How do you grip a protein surface that offers more charges and amides than greasy patches? This site, on a ribonuclease P protein component from a Clostridiales bacterium, is a largely polar helical face flanked by loops. A nanobody binding here must replace the water it displaces with suitable partners, while making use of what nonpolar surface there is. All structures and binding effects described here are model predictions, and experiments might show otherwise.

The target sequence is: MQQQYRIRKNGHFRFVYRRGKHASGKLIRLHYVKARRIQVGFSVSRQVGGAVTRNLVKRRLRESFRHLIPDVKGGHYVFTANPASALASYQELSNQMRALLSRVDALKGAP

The starting nanobody is: EVQLVESGGGVVQPGGSLRLSCVASRIILRYGAFAWYRQTPGNQRDWLATIISRRITEYADSVKGRFTVSRDNAKNTVYLQMNSLRPEDTALYYCRDENRLYWGQGTLVTVSS

The two are predicted to dock like this:
């Protein structure tokens, strides 16, 4: 993931949580605030597993979102992984990410 | 070209059941996420349920416990089983391909006493 897309500050995460649209799935949750630039943060709780497992889940979420950057609207995105994400396939994580983006109206129209 | 065709709508009394079907063409259904929405006149479409995989489904609180989404990958079909129907469930029901953002044409469900 390019560094220019990363949310780093706790205040920025808190702003998105407070002001954003929200959609929840079994594997991940999404908070989204419309804005000009794309910014994304990923949160993976300790309940997901050990450090290796959490890093794998985070990497998969980053990779899935990276492929969607051309297709998403401008805005700030926070994805939070639930414990079930540790047992999910990459395809299941990617499918849920797209479904959550659709539910908050964050995807550009189909070509 | 993706096409989604809903069927199974109709008129039913409160407490009744209906099963809606959504047949997909030109796509392999097991690789995608599909959802059901409904719409009443003058309102936005409301999300009801999503199927991510055969084992991963999600529901809006308003229908949880009454509606069940499922799919038959061999028939390329997504289903919505609706039980314990109420007058407020009266709406036009749509399925949607959440990956390609295609909507079906809708099937009307009327629940009236």
């Amino acid at each position: 993931m390019q560094q220019q897309y990363r949310i780093r500050k706790n205040g920025h995460f808190r702003f998105v949580y407070r002001r954003g649209k929200h959609a929840s799935g079994k594997l991940i949750r999404l908070h989204y605030v419309k804005a000009r630039r794309i910014q994304v943060g990923f949160s993976v709780s300790r309940q997901v597993g050990g450090a290796v497992t959490r890093n794998l889940v985070k990497r998969r979420l980053r990779e899935s979102f990276r492929h969607l950057i051309p297709d998403v609207k401008g805005g700030h995105y926070v994805f939070t992984a639930n414990p079930a994400s540790a047992l999910a396939s990459y395809q299941e994580l990617s499918n849920q990410m797209r479904a959550l983006l659709s539910r908050v109206d964050a995807l550009k129209g189909a070509p | 070209e993706v096409q989604l065709v809903e069927s199974g709508g109709g008129v039913v009394q409160p407490g009744g059941s209906l099963r809606l079907s959504c047949v997909a063409s030109r796509i392999i259904l097991r690789y995608g996420a599909f959802a059901w929405y409904r719409q009443t006149p003058g309102n936005q479409r409301d999300w009801l349920a999503t199927i991510i995989s055969r084992r991963i489904t999600e529901y809006a609180d308003s229908v949880k416990g009454r509606f069940t989404v499922s799919r038959d990958n061999a028939k390329n079909t997504v289903y919505l089983q609706m039980n314990s129907l109420r007058p407020e469930d009266t709406a036009l029901y749509y399925c949607r391909d959440e990956n390609r953002l295609y909507w079906g044409q809708g099937t009307l469900v009327t629940v009236s006493s």

Numbering runs sequentially along each chain, without an antibody scheme. Mutations are always in the binder, and each candidate is built on and compared with the running best, initially the starting nanobody.

The first candidate combines S53H and L101D and is predicted to bind much more weakly. In CDR2, S53 hydrogen-bonds to target E92, while L101 in CDR3 rests against target L107. The candidate has no reliable pose. Histidine may crowd the acid, or aspartate may be a poor partner for leucine, but the two effects cannot be separated.

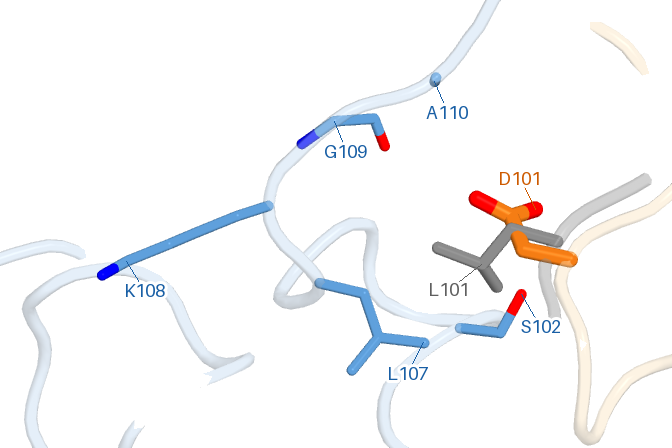
L101D near target S102, L107 and K108, with the old side chain gray, the new one orange and target residues blue, as in every close-up. Throughout, dashed lines are the polar contacts of just the one model drawn; only those that persist from model to model count as bonds in the text.

With N99P alone, predicted binding is much weaker. This CDR3 asparagine lies against target R98, and the model cannot place the proline version with confidence. Proline removes the backbone NH and restricts backbone angles, so it may distort the loop.

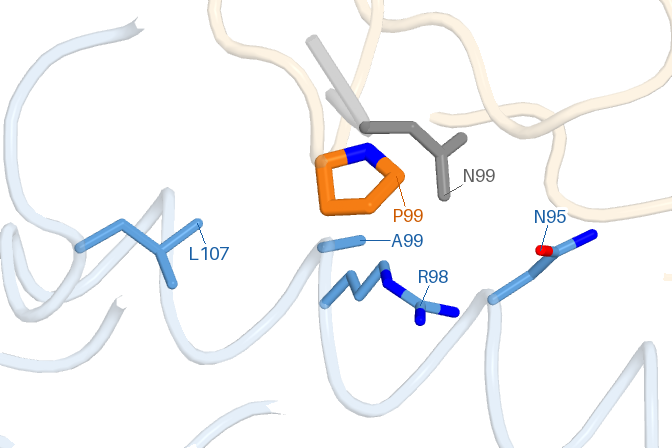
N99P, laid onto the earlier pose, near target N95, R98 and A99.

Pairing I52W with N99Q also gives much weaker predicted binding. In CDR2, I52 nestles against target E92, N95 and Q96. No dependable pose emerges. Tryptophan may be too large for that space, although the longer amide at binder position 99 could contribute.

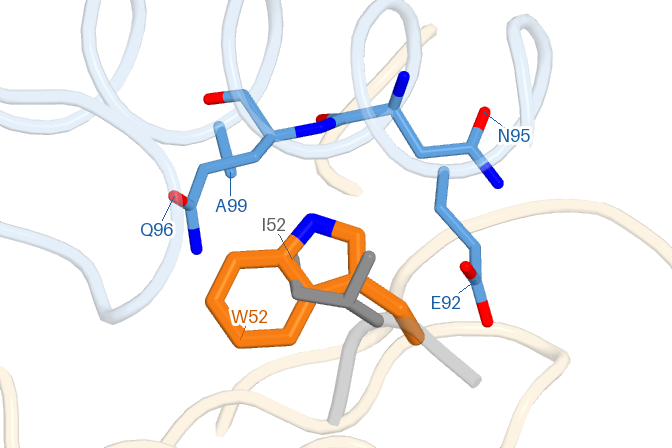
I52W, laid onto the earlier pose, near target E92, N95 and Q96.

Y31K with I52E is predicted to bind far more weakly. In CDR1, Y31 hydrogen-bonds to target Q91 and N95 through its backbone, which lysine could in principle also do. Glutamate at 52, however, would put an acid beside target E92. Repulsion is a plausible explanation, though the pose is too uncertain to check it.

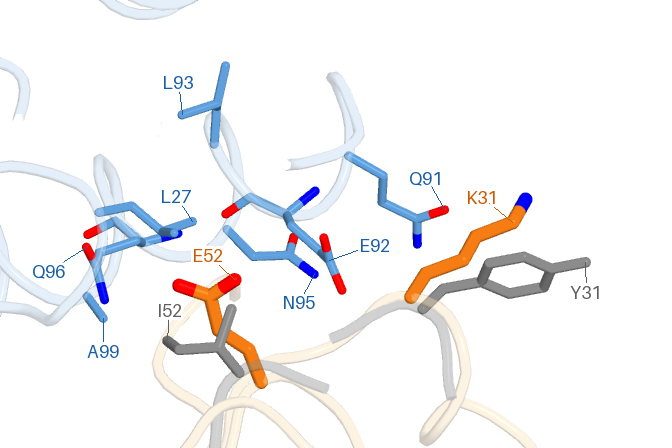
I52E and Y31K, laid onto the earlier pose, near target Q91, E92, N95 and Q96.

The candidate carrying T57R and R96G is predicted to bind more weakly, and its placement is unresolved. T57 in CDR2 uses its backbone to bond to target K26, whereas R96 in CDR3 hydrogen-bonds to target S102. Glycine removes the arginine's donors and may loosen the loop. The running best is still the starting nanobody.

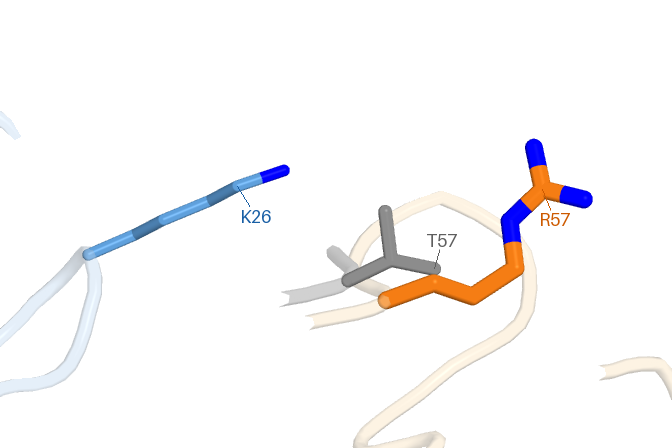
T57R beside target K26.

T57K with E98S is predicted to bind much more tightly, and becomes the running best. K57 keeps the backbone bond to target K26. In CDR3, E98 touched target A99 and hydrogen-bonded to target S102; the serine instead lies against target R98. Losing a hydrogen bond need not hurt if it spares a charged group from shedding its water. That may apply here, though neither mutation is tested alone.

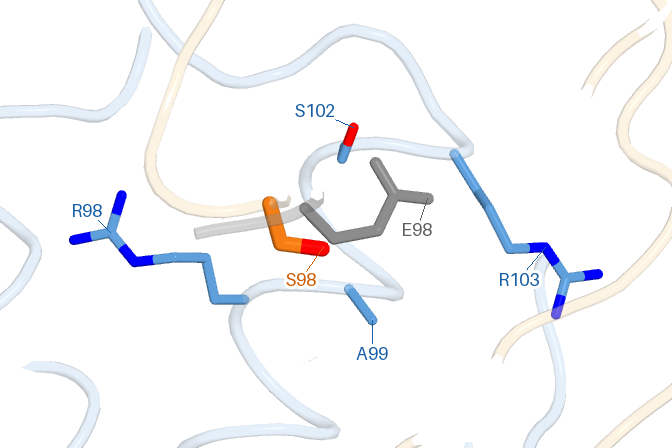
E98S near target R98, A99, S102 and R103.

Y31S and A33G together weaken predicted binding sharply. Y31 makes a backbone bond to target Q91, and A33 sits against target N95. Trimming both CDR1 side chains leaves no convincing pose, perhaps because the loop loses packing and gains flexibility.

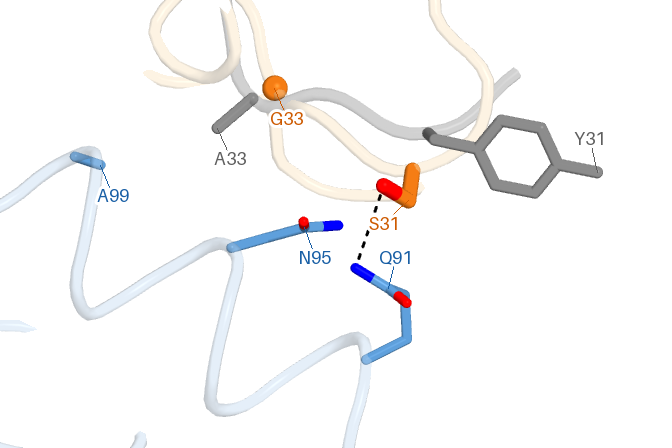
Y31S and A33G near target Q91, N95 and A99.

S98R on its own is predicted to bind much more weakly. Binder S98 touches target R98, so this mutation would bring like charges together and add considerable bulk. Either could explain why the model no longer settles on a pose.

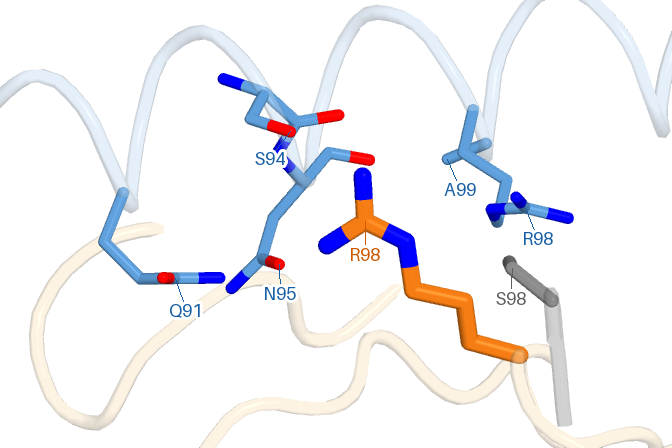
S98R, laid onto the earlier pose, near target N95, R98 and A99.

For N99D with Y102L, the prediction is far weaker binding. Binder N99 only grazes target R98, and binder Y102 lies on target A110. An aspartate near arginine looks attractive on paper, but no trustworthy pose supports a salt bridge, and the loss of the aromatic ring clouds the comparison.

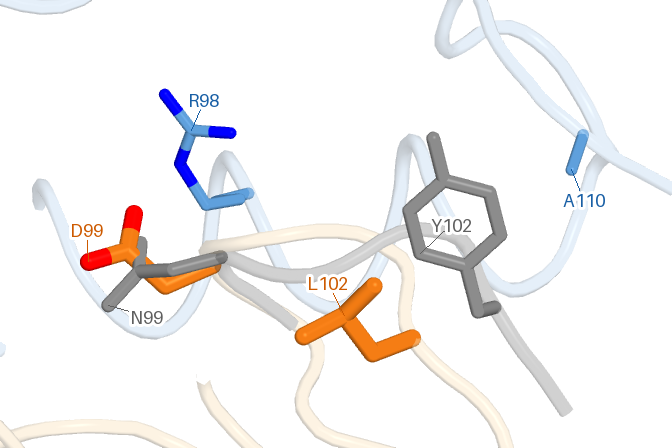
N99D and Y102L, laid onto the earlier pose, near target R98 and A110.

I56D alone is predicted to bind much more weakly. This CDR2 isoleucine covers target K26, L27 and E92. Aspartate would replace a nonpolar contact with a charge next to a leucine and another acid. The pose becomes uncertain, suggesting that the nearby lysine cannot compensate.

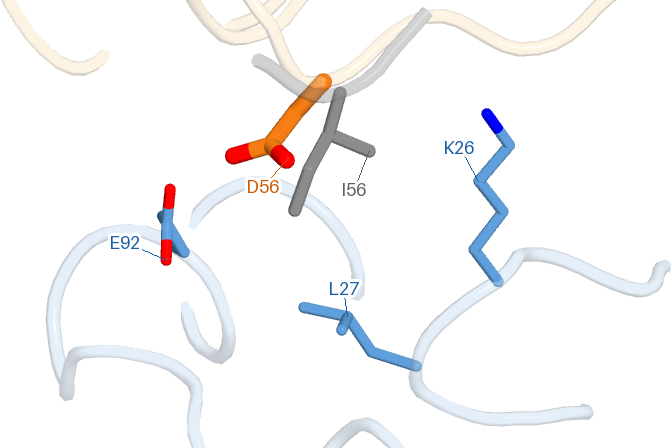
I56D, laid onto the earlier pose, near target K26, L27 and E92.

Combining R55V with I56D likewise leaves predicted binding far weaker, with no secure placement. Valine cannot make the salt bridge that binder R55 forms with target E92. Since I56D is damaging by itself, this candidate says little about what that bridge is worth.

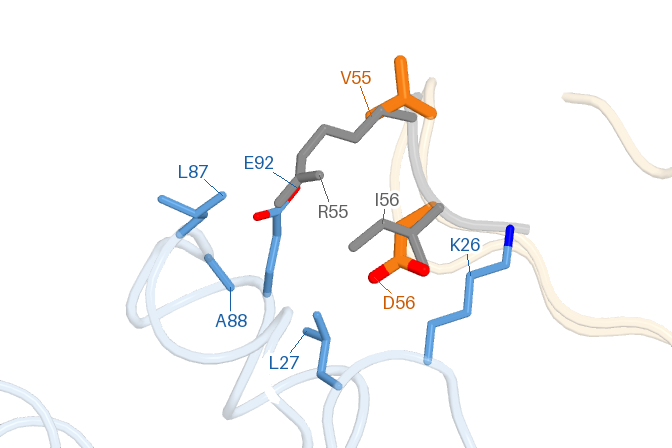
I56D and R55V, laid onto the earlier pose, near target K26, L27 and E92.

I56V with N99L is predicted to bind much more weakly. Valine still touches target K26 and L27 but no longer reaches E92, while leucine makes fuller contact with target R98. Backbone bonds from binder Y31 to target Q91 and binder I52 to target N95 also disappear. Apparently even modest substitutions can shift contacts elsewhere.

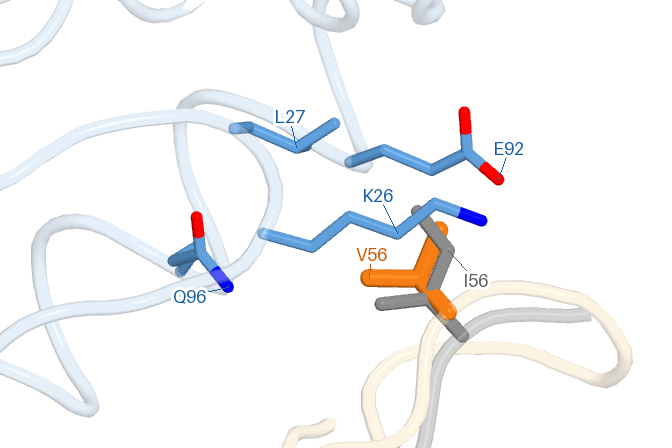
I56V near target K26, L27, E92 and Q96.

Much weaker binding is predicted for G32S with E58G. Binder G32 just brushes target N95. E58 in CDR2 does more, lying against target G25 and K26 and hydrogen-bonding to the K26 backbone and to Q96. Glycine has no side chain for that job, a likely reason the pose is undetermined, though the serine may also interfere.

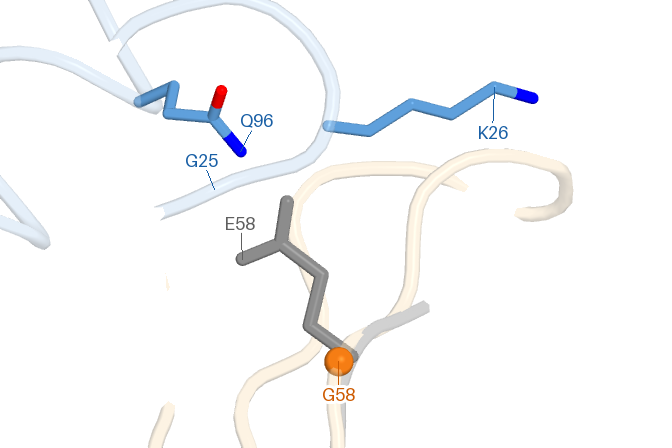
E58G near target G25, K26 and Q96.

T50L with L101I is predicted to bind far more weakly. Leucine at 50 in CDR2 turns a marginal touch on target A99 into real packing. However, where L101 reached target L107, K108 and G109, isoleucine meets only G109, and binder R96 loses its bond to target S102. These losses seem to outweigh the added contact.

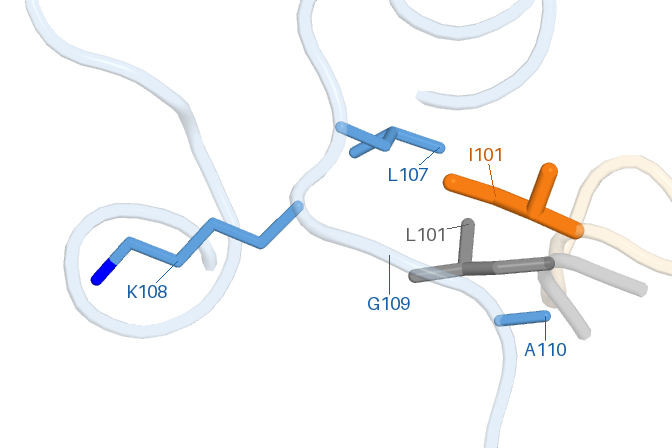
L101I near target L107, K108, G109 and A110.

K57T with E58D is predicted to bind more tightly and takes over as the running best. The restored threonine keeps the backbone bond to target K26. Aspartate preserves the hydrogen bonds to the target's K26 backbone and Q96, though it packs only against G25, and binder Y31 loses its bond to target Q91. The contacts do not explain the gain; a shorter acid may make the same bonds with less loss of freedom.

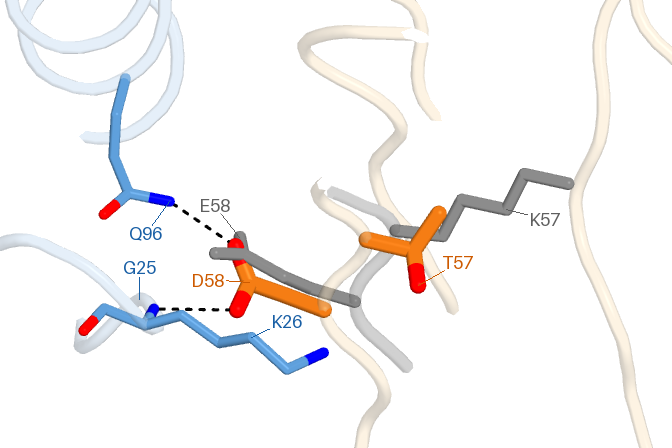
E58D and K57T near target G25, K26 and Q96.

Y31N with D58H makes predicted binding much weaker. Y31 is now only lightly in contact with target Q91 and N95, so suspicion falls on replacing the carboxylate that links target K26 and Q96. Without a firm pose, that remains an inference.

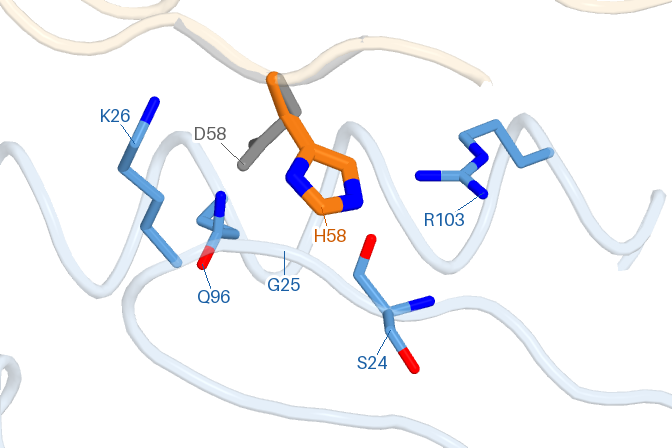
D58H, laid onto the earlier pose, near target G25, K26 and Q96.

S53A with D58S is also predicted to bind much more weakly, and cannot be positioned reliably. Alanine lacks the hydroxyl that bonds to target E92, and serine lacks the charge and reach of aspartate near target K26 and Q96. Either loss could matter.

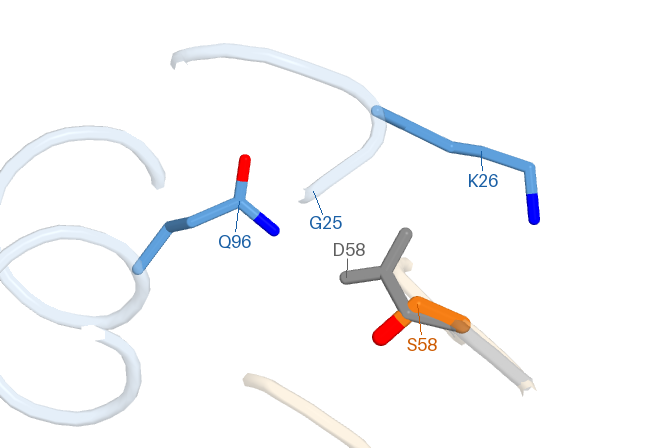
D58S, laid onto the earlier pose, near target G25, K26 and Q96.

S98L is predicted to bind more tightly and becomes the running best. Serine touched target R98 and A99, whereas leucine packs just on A99. Elsewhere, binder T50 now packs on target A99, and framework Y37 bonds to the side chain and backbone of target S102. A nonpolar residue over the alanine probably seats this region better, consistent with the poorer designs carrying glutamate or arginine here.

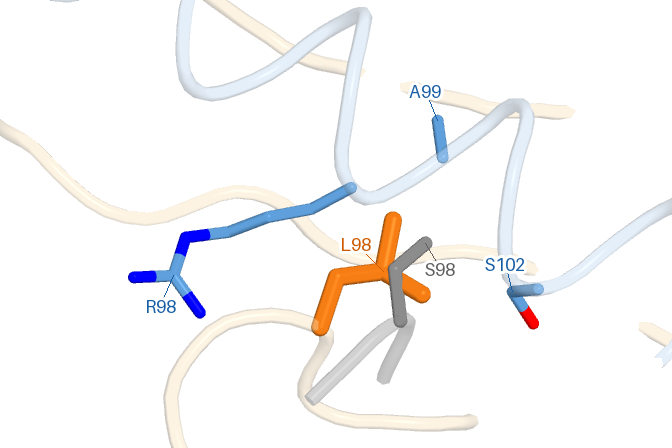
S98L near target R98, A99 and S102.

This is the best design overall. It differs from the start only by E58D and E98L, is predicted to bind much more tightly, and has a confidently modelled interface.

Its sequence is: EVQLVESGGGVVQPGGSLRLSCVASRIILRYGAFAWYRQTPGNQRDWLATIISRRITDYADSVKGRFTVSRDNAKNTVYLQMNSLRPEDTALYYCRDLNRLYWGQGTLVTVSS

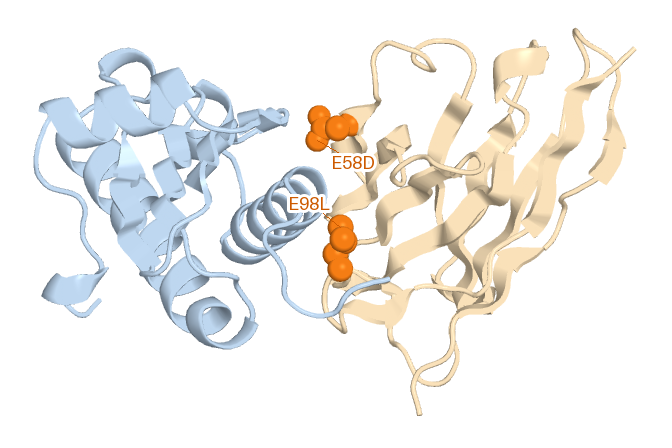
The final complex, with the target pale blue, the binder pale orange and side chains differing from the start as orange spheres.

The predictions favor a binder that mixes compact nonpolar packing with well-placed polar groups. In CDR2, they favor isoleucine at 52 against target E92, N95 and Q96, and at 56 against target K26 and L27, with S53 and R55 pairing with target E92. Position 58 suits an acid, and the final aspartate both bonds to target Q96 and forms a salt bridge with target K26. In CDR3, they favor leucine at 98 over target A99 and at 101 against target L107. Binder Y31 and N99 bond to target N95, while binder Y37 and R96 bond to target S102.

The clearest things to avoid, each tested alone, are aspartate at binder position 56, arginine at 98 and proline at 99. Paired mutations also caution, less conclusively, against bulk or negative charge at 52, removing the acid at 58, trimming CDR1 and replacing the leucine at 101.